# Mutating a minibinder against a PadR family regulator

The target is a PadR family transcriptional regulator from a Candidatus Bathyarchaeota archaeon.

Target sequence: MKKFHNVGVMDGLVRFSVLREIREKFCRSFLDLIIALTLLRSGPITGYRMLTLIYKNFGILVAPSVLYPMLHSMEEKKLIKREKIGKRSGAFYLTDDGRSWVIERLNALTRVLADLERKSRV

Starting binder sequence: MSEKELAAEIDDYIFTMAGSKDPEKRKEAAKEAEKLIKELAKKNPKLAELLKEMLEAIKKAQEQ

Every structure and binding outcome here is a computational prediction, not a measurement.

## Helix 1 against target Y48 and Y68

Round 1. In the starting binder, our reference, D11 hydrogen-bonds to target Y68 and the backbone of G47 and Y48. Binder F15 packs among target Y68, L71, H72, E75, R82 and F92. What does D11S/F15W do?

Prediction: Computed affinity drops sharply, and no reliable complex emerges. Serine may be too short for those bonds, or tryptophan too bulky, but the pair cannot be separated.

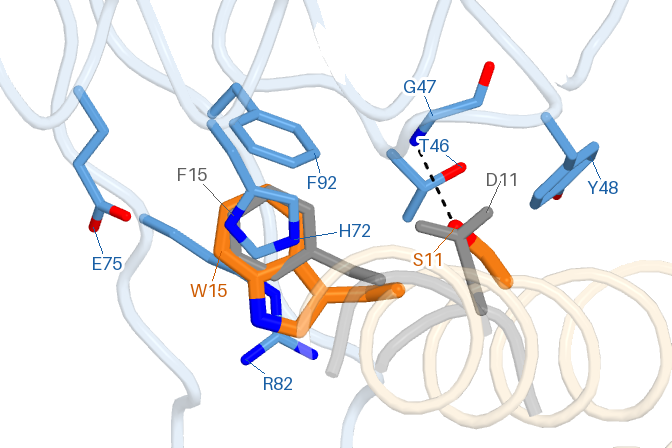
D11S/F15W near target G47, Y48, H72 and F92, with old side chains gray, new ones orange and target residues blue. The close-ups each come from a single predicted structure, whose polar contacts are dashed; the description keeps to bonds found in a majority of the models.

Round 2. Binder F15 reaches target L71 as well as the aromatic Y68 and F92. How does F15H alone compare?

Prediction: It underperforms in silico. Histidine adds side-chain hydrogen bonds to target H72 and E75 but leaves L71. Its smaller, more polar ring probably fills the site less well.

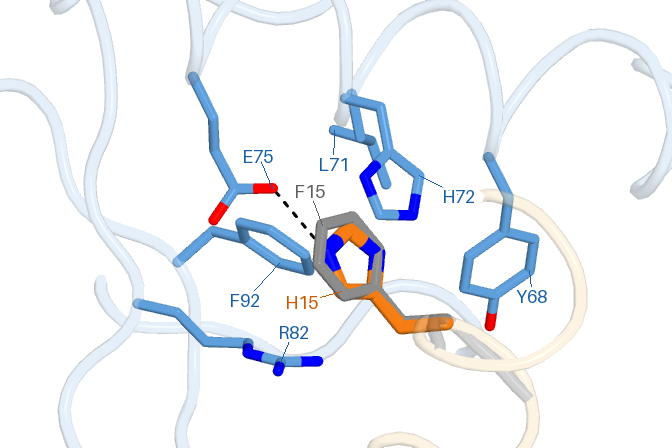
F15H with target Y68, L71, H72 and E75, the old binder overlaid on the new pose.

Round 3. Binder A7 rests against target Y48. What follows from A7M?

Prediction: Predicted affinity decreases. Methionine still touches only Y48, so its long, flexible side chain finds no new partner.

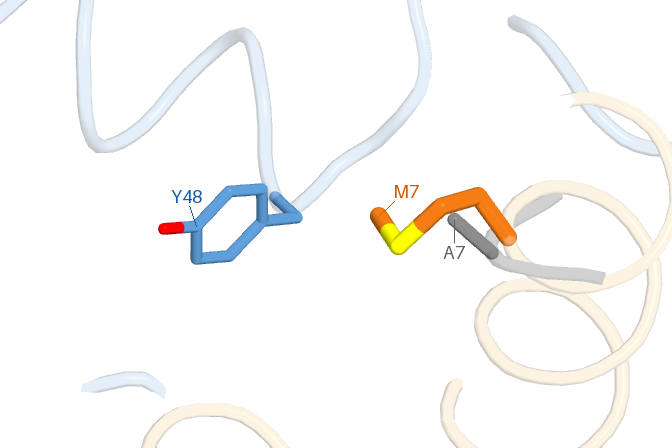
A7M beside target Y48.

Round 4. How does A7Y, which swaps that methyl group beside target Y48 for a ring, fare?

Prediction: It is computed to be strongly unfavorable, leaving no credible binding mode. The space probably cannot accommodate a ring.

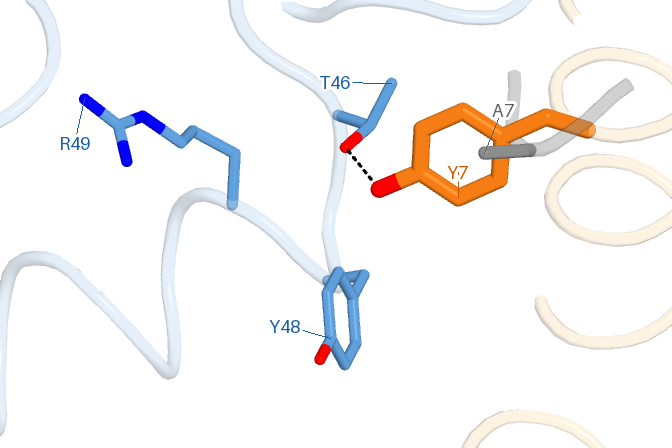
A7Y with target T46, Y48 and R49.

## The edge near target R82

Round 5. Binder D12 forms a salt bridge with target R82 and packs against S89 and G90. What is the effect of D12G?

Prediction: It outperforms in silico and becomes the reference. Glycine only grazes target R82 and S89, but binder D11 takes over the salt bridge, binder E9 hydrogen-bonds to the target S89 backbone, and binder M1 meets target R88. Although binder F15 loses contact with R82, removing the side chain may let the target loop settle closer.

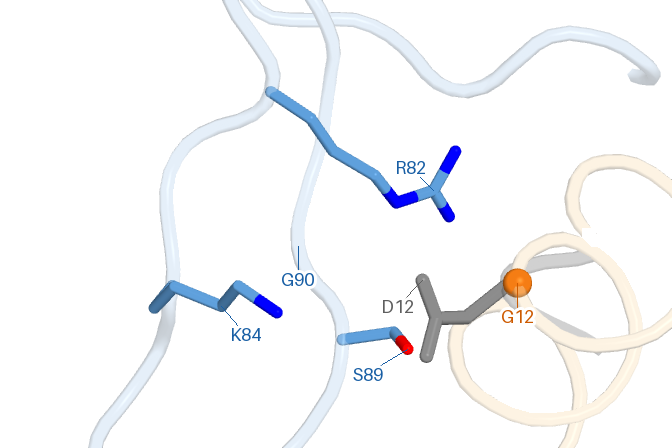
D12G with target R82, K84, S89 and G90.

Round 6. Binder G12 lightly touches target R82 and S89, while F15 sits against target Y68, L71 and F92. What about G12Y/F15L?

Prediction: The pair is predicted to be highly deleterious, with no dependable pose. Tyrosine could crowd the loop, and leucine gives up aromatic packing. Either might be responsible.

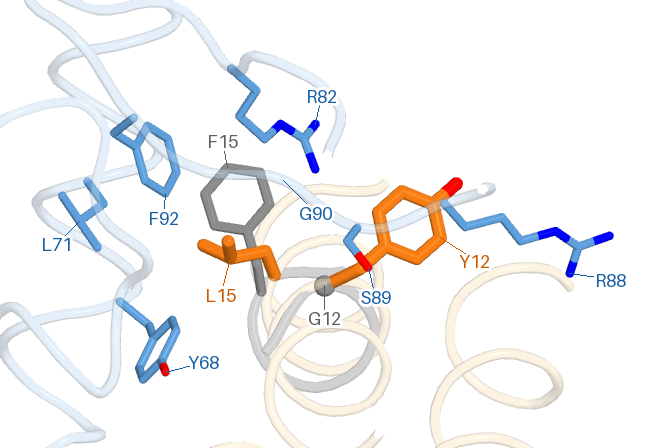
G12Y/F15L with target Y68, L71, R82, S89 and F92.

## Around target G47 and Y48

Round 7. Binder D11 now links the target's G47 and Y48 backbone, Y68 and R82. How does D11W compare?

Prediction: Modelled affinity falls steeply, and the binder cannot be placed with confidence. A carboxylate suits the exposed backbone NH groups at the start of a helix, whereas tryptophan cannot accept their hydrogen bonds and probably crowds them.

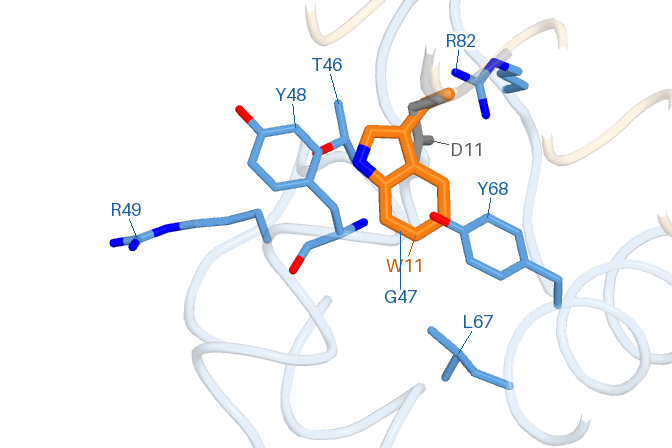
D11W overlaid on the earlier pose, with target G47, Y48, Y68 and R82.

Round 8. Binder D11 bonds to the target Y48 backbone, and binder L47, on helix 3, packs against the same residue. What does D11S/L47Q do?

Prediction: It underperforms badly in silico, without a convincing complex. Every D11 replacement so far fares poorly, which points to the lost carboxylate, though glutamine may contribute.

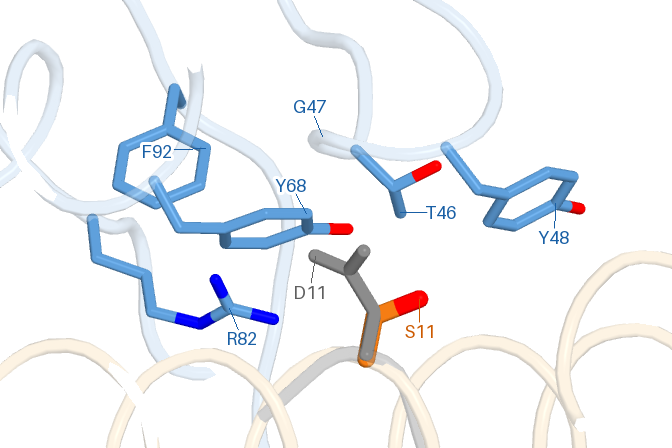
D11S overlaid on the earlier pose, with target G47, Y48, Y68 and R82.

Round 9. Binder L47 touches only target Y48. What happens with L47F?

Prediction: The mutation is computed to be unfavorable. Phenylalanine keeps the same partner, so the contacts offer no clear explanation.

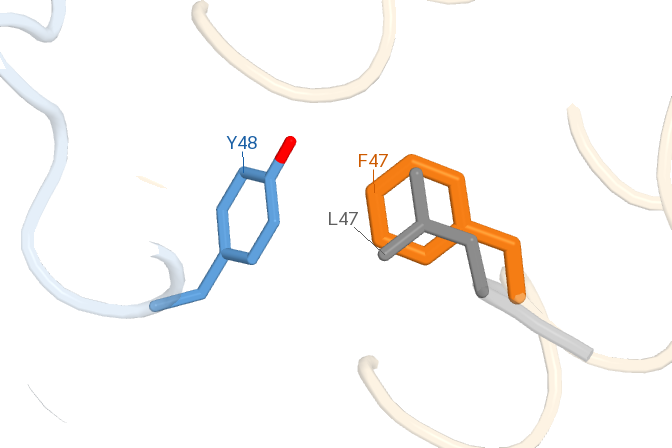
L47F beside target Y48.

## Packing on target Y68, H72 and Y48

Round 10. With G12 in place, binder F15 still contacts target Y68, L71, H72, E75 and F92. How does F15H fare in this background?

Prediction: Predicted affinity decreases substantially. Histidine again bonds to target H72 and E75 and leaves L71. Binder E9 and Y13 engage target R88, while the salt bridge from binder D11 disappears. The new polar contacts apparently cannot compensate for a smaller, less hydrophobic ring.

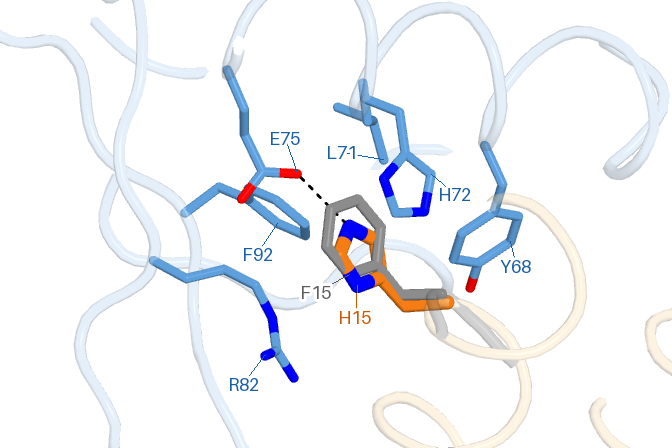
F15H with target Y68, L71, H72, E75, R82 and F92.

Round 11. What if F15N removes the ring that lies against target Y68 and F92?

Prediction: This is computed to be very unfavorable, and no trustworthy pose remains. Asparagine probably leaves the largely aromatic site underfilled.

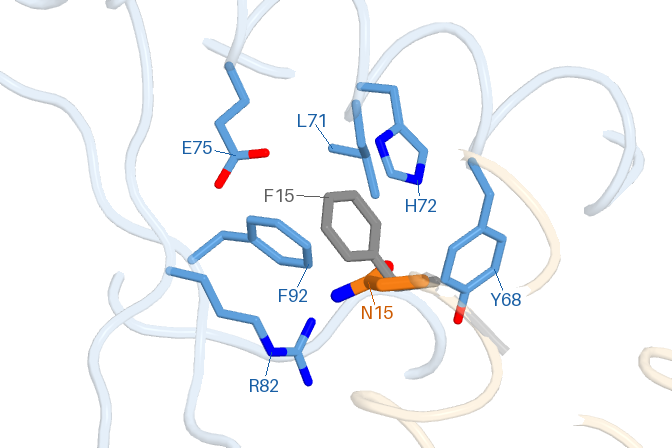
F15N overlaid on the earlier pose, with target Y68, H72 and F92.

Round 12. Binder A7 still lies against target Y48. What is the effect of A7V?

Prediction: It is predicted to be deleterious. Valine hardly touches Y48, and binder M1 and D11 lose target R88 and R82, respectively. Branching may fit poorly here, and valine also favors helices less than alanine.

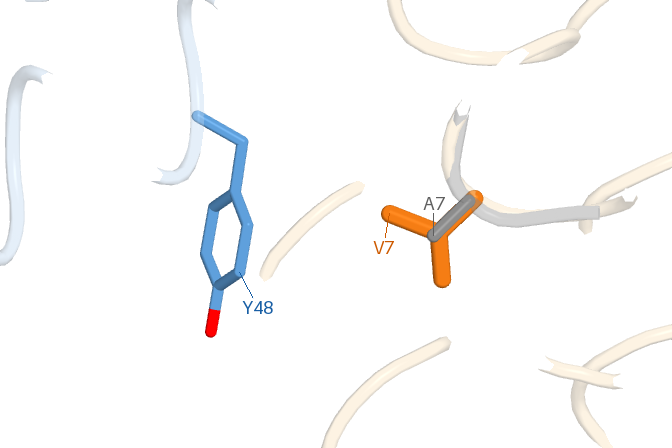
A7V beside target Y48.

Round 13. Binder A7 and binder L51 both contact target Y48. How does A7S/L51A compare?

Prediction: It underperforms by a wide margin in silico. Both new residues still touch Y48, but they probably give its ring less hydrophobic cover. Their individual effects are unresolved.

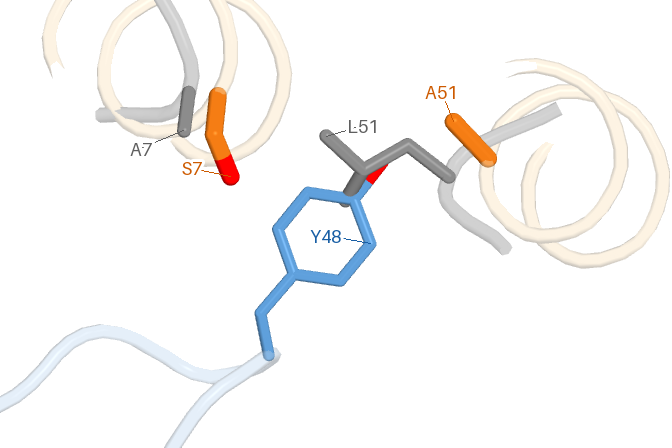
A7S/L51A around target Y48.

Round 14. Binder I14 packs against target Y68. What follows from I14E?

Prediction: Expected affinity declines sharply. Glutamate still meets Y68, but binder E9 loses its bond to target S89, and D11 its salt bridge. Partly burying a charge against the ring is a likely cost.

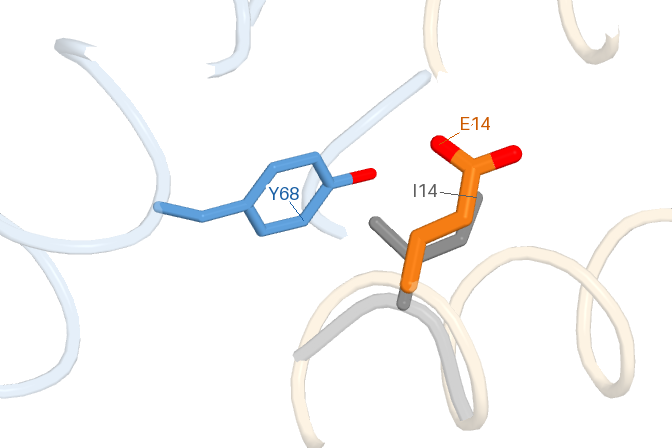
I14E beside target Y68.

## Backbone contacts and the face shared by helices 1 and 3

Round 15. Binder A8 and G19 make backbone hydrogen bonds to target R82 and H72, respectively. What does A8H/G19K do?

Prediction: The pair is computed to be strongly unfavorable. The binder shifts, neither new residue holds a stable contact, and binder F15 loses its backbone bond to target H72. Added bulk at either position may prevent a close approach.

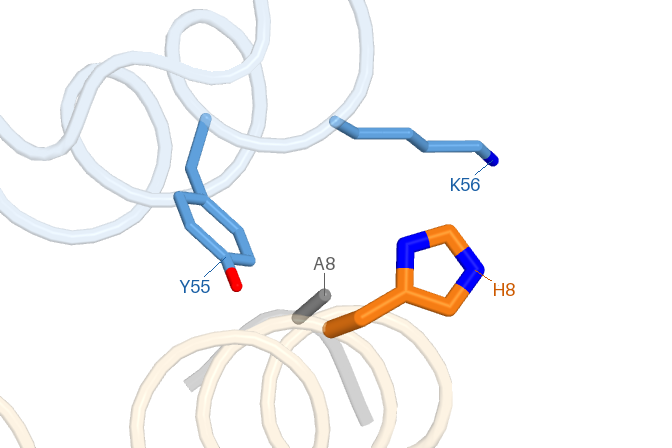
A8H with target Y55 and K56, the old binder overlaid on the new pose.

Round 16. Binder F15 and A18 both lie against target Y68. How does F15N/A18M fare?

Prediction: Computed affinity falls markedly, with no well-defined complex. F15N alone behaves the same way, so this shows only that methionine does not rescue it.

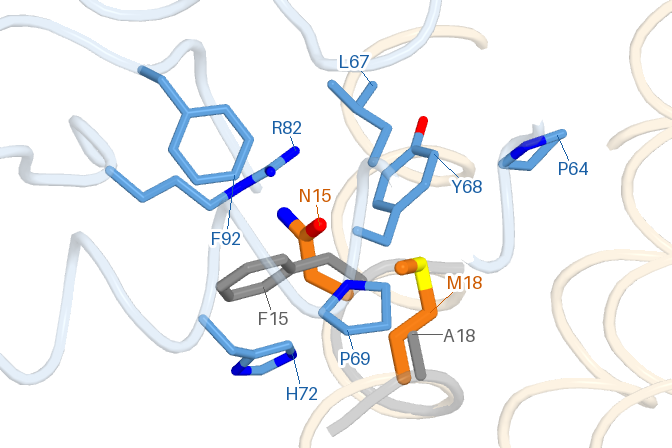
F15N/A18M overlaid on the earlier pose, with target P64, Y68, H72 and F92.

Round 17. Binder A8 bonds to target R82 through its backbone. What about A8R?

Prediction: It is predicted to be roughly neutral and is not kept. Arginine only brushes target T46, I85, S89, G90 and A91. There seems to be room for a long side chain, but little to gain.

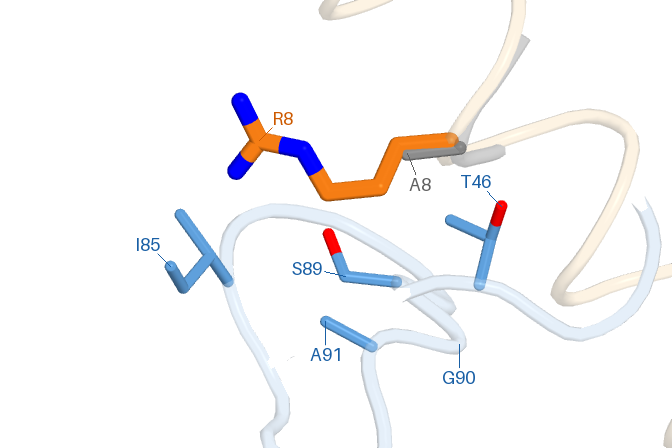
A8R with target T46, I85, S89, G90 and A91.

Round 18. Binder F15 sits by target H72 and E75, while binder M54 spans target Y48, L51, P64 and Y68. What is the effect of F15Y/M54G?

Prediction: The pair underperforms heavily in silico. Tyrosine hydrogen-bonds to target E75, but glycine only skims target P64 and S65, and the pose moves. Removing methionine probably leaves a hydrophobic gap and may weaken helix 3.

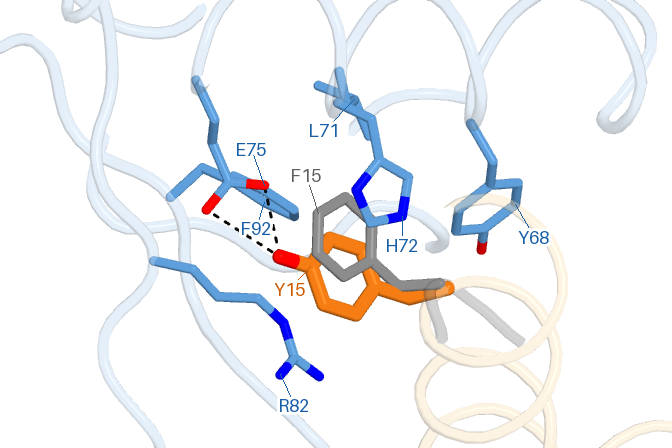
F15Y with target Y68, H72, E75, R82 and F92.

Round 19. Binder F15 packs between target Y68, H72 and F92, and binder I58 touches target P64 and Y68. How does F15Y/I58V compare?

Prediction: Predicted affinity increases, and this becomes the reference. Tyrosine leaves target L71 but touches R82 and hydrogen-bonds to H72 and E75, while valine keeps only P64. Binder E9 gains bonds to the target K87 and R88 backbone, and the M1 contact and D11 salt bridge are lost.

Histidine reaches the same partners as tyrosine, so retaining the larger ring may be what matters, although neither mutation is tested alone. The result also points to M54G as the main liability in round 18.

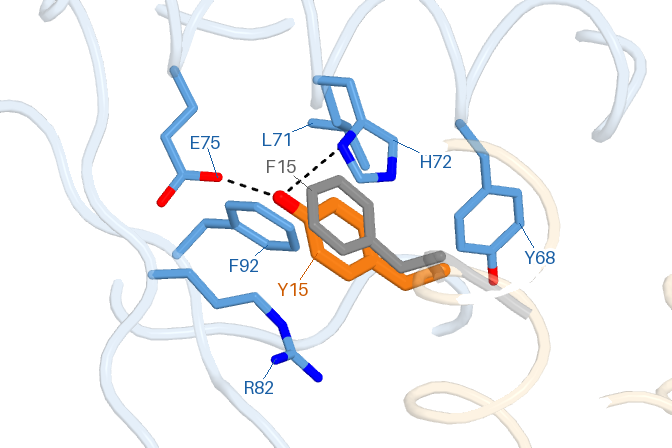
F15Y with target Y68, L71, H72, E75, R82 and F92.

## What this target wants from a binder

The best design carries D12G/F15Y/I58V. It has a confidently modelled interface and far outperforms the starting binder in silico.

Final sequence: MSEKELAAEIDGYIYTMAGSKDPEKRKEAAKEAEKLIKELAKKNPKLAELLKEMLEAVKKAQEQ

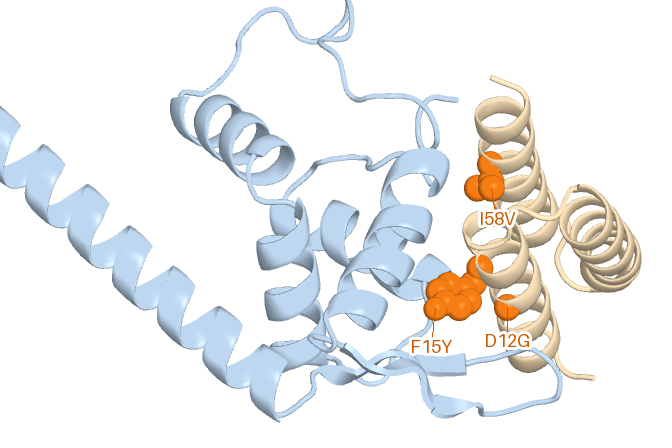
The final complex, with the target pale blue, the binder pale orange and side chains that differ from the start as orange spheres.

The predictions favor aspartate at binder position 11, bonded to target Y68 and the G47 and Y48 backbone. Its salt bridge to R82 appears dispensable. At binder position 15 they favor phenylalanine or, at least alongside V58, tyrosine, whose hydroxyl can reach target E75. Glycine is preferred to aspartate at position 12, apparently helping binder E9 engage the target's K87 to S89 loop.

Around these, the models favor nonpolar cover for target Y48, P64 and Y68: a small alanine at binder position 7, with I14, L51, M54 and V58. Binder G19 lies close to target H72 and seems safest left small, while position 8 tolerates arginine.

The changes to avoid, on these predictions, are replacing binder D11, enlarging A7, putting histidine or asparagine at 15, charging position 14 and placing phenylalanine at 47. Trimming binder L51 or M54 also looks costly, though that evidence comes only from paired mutations.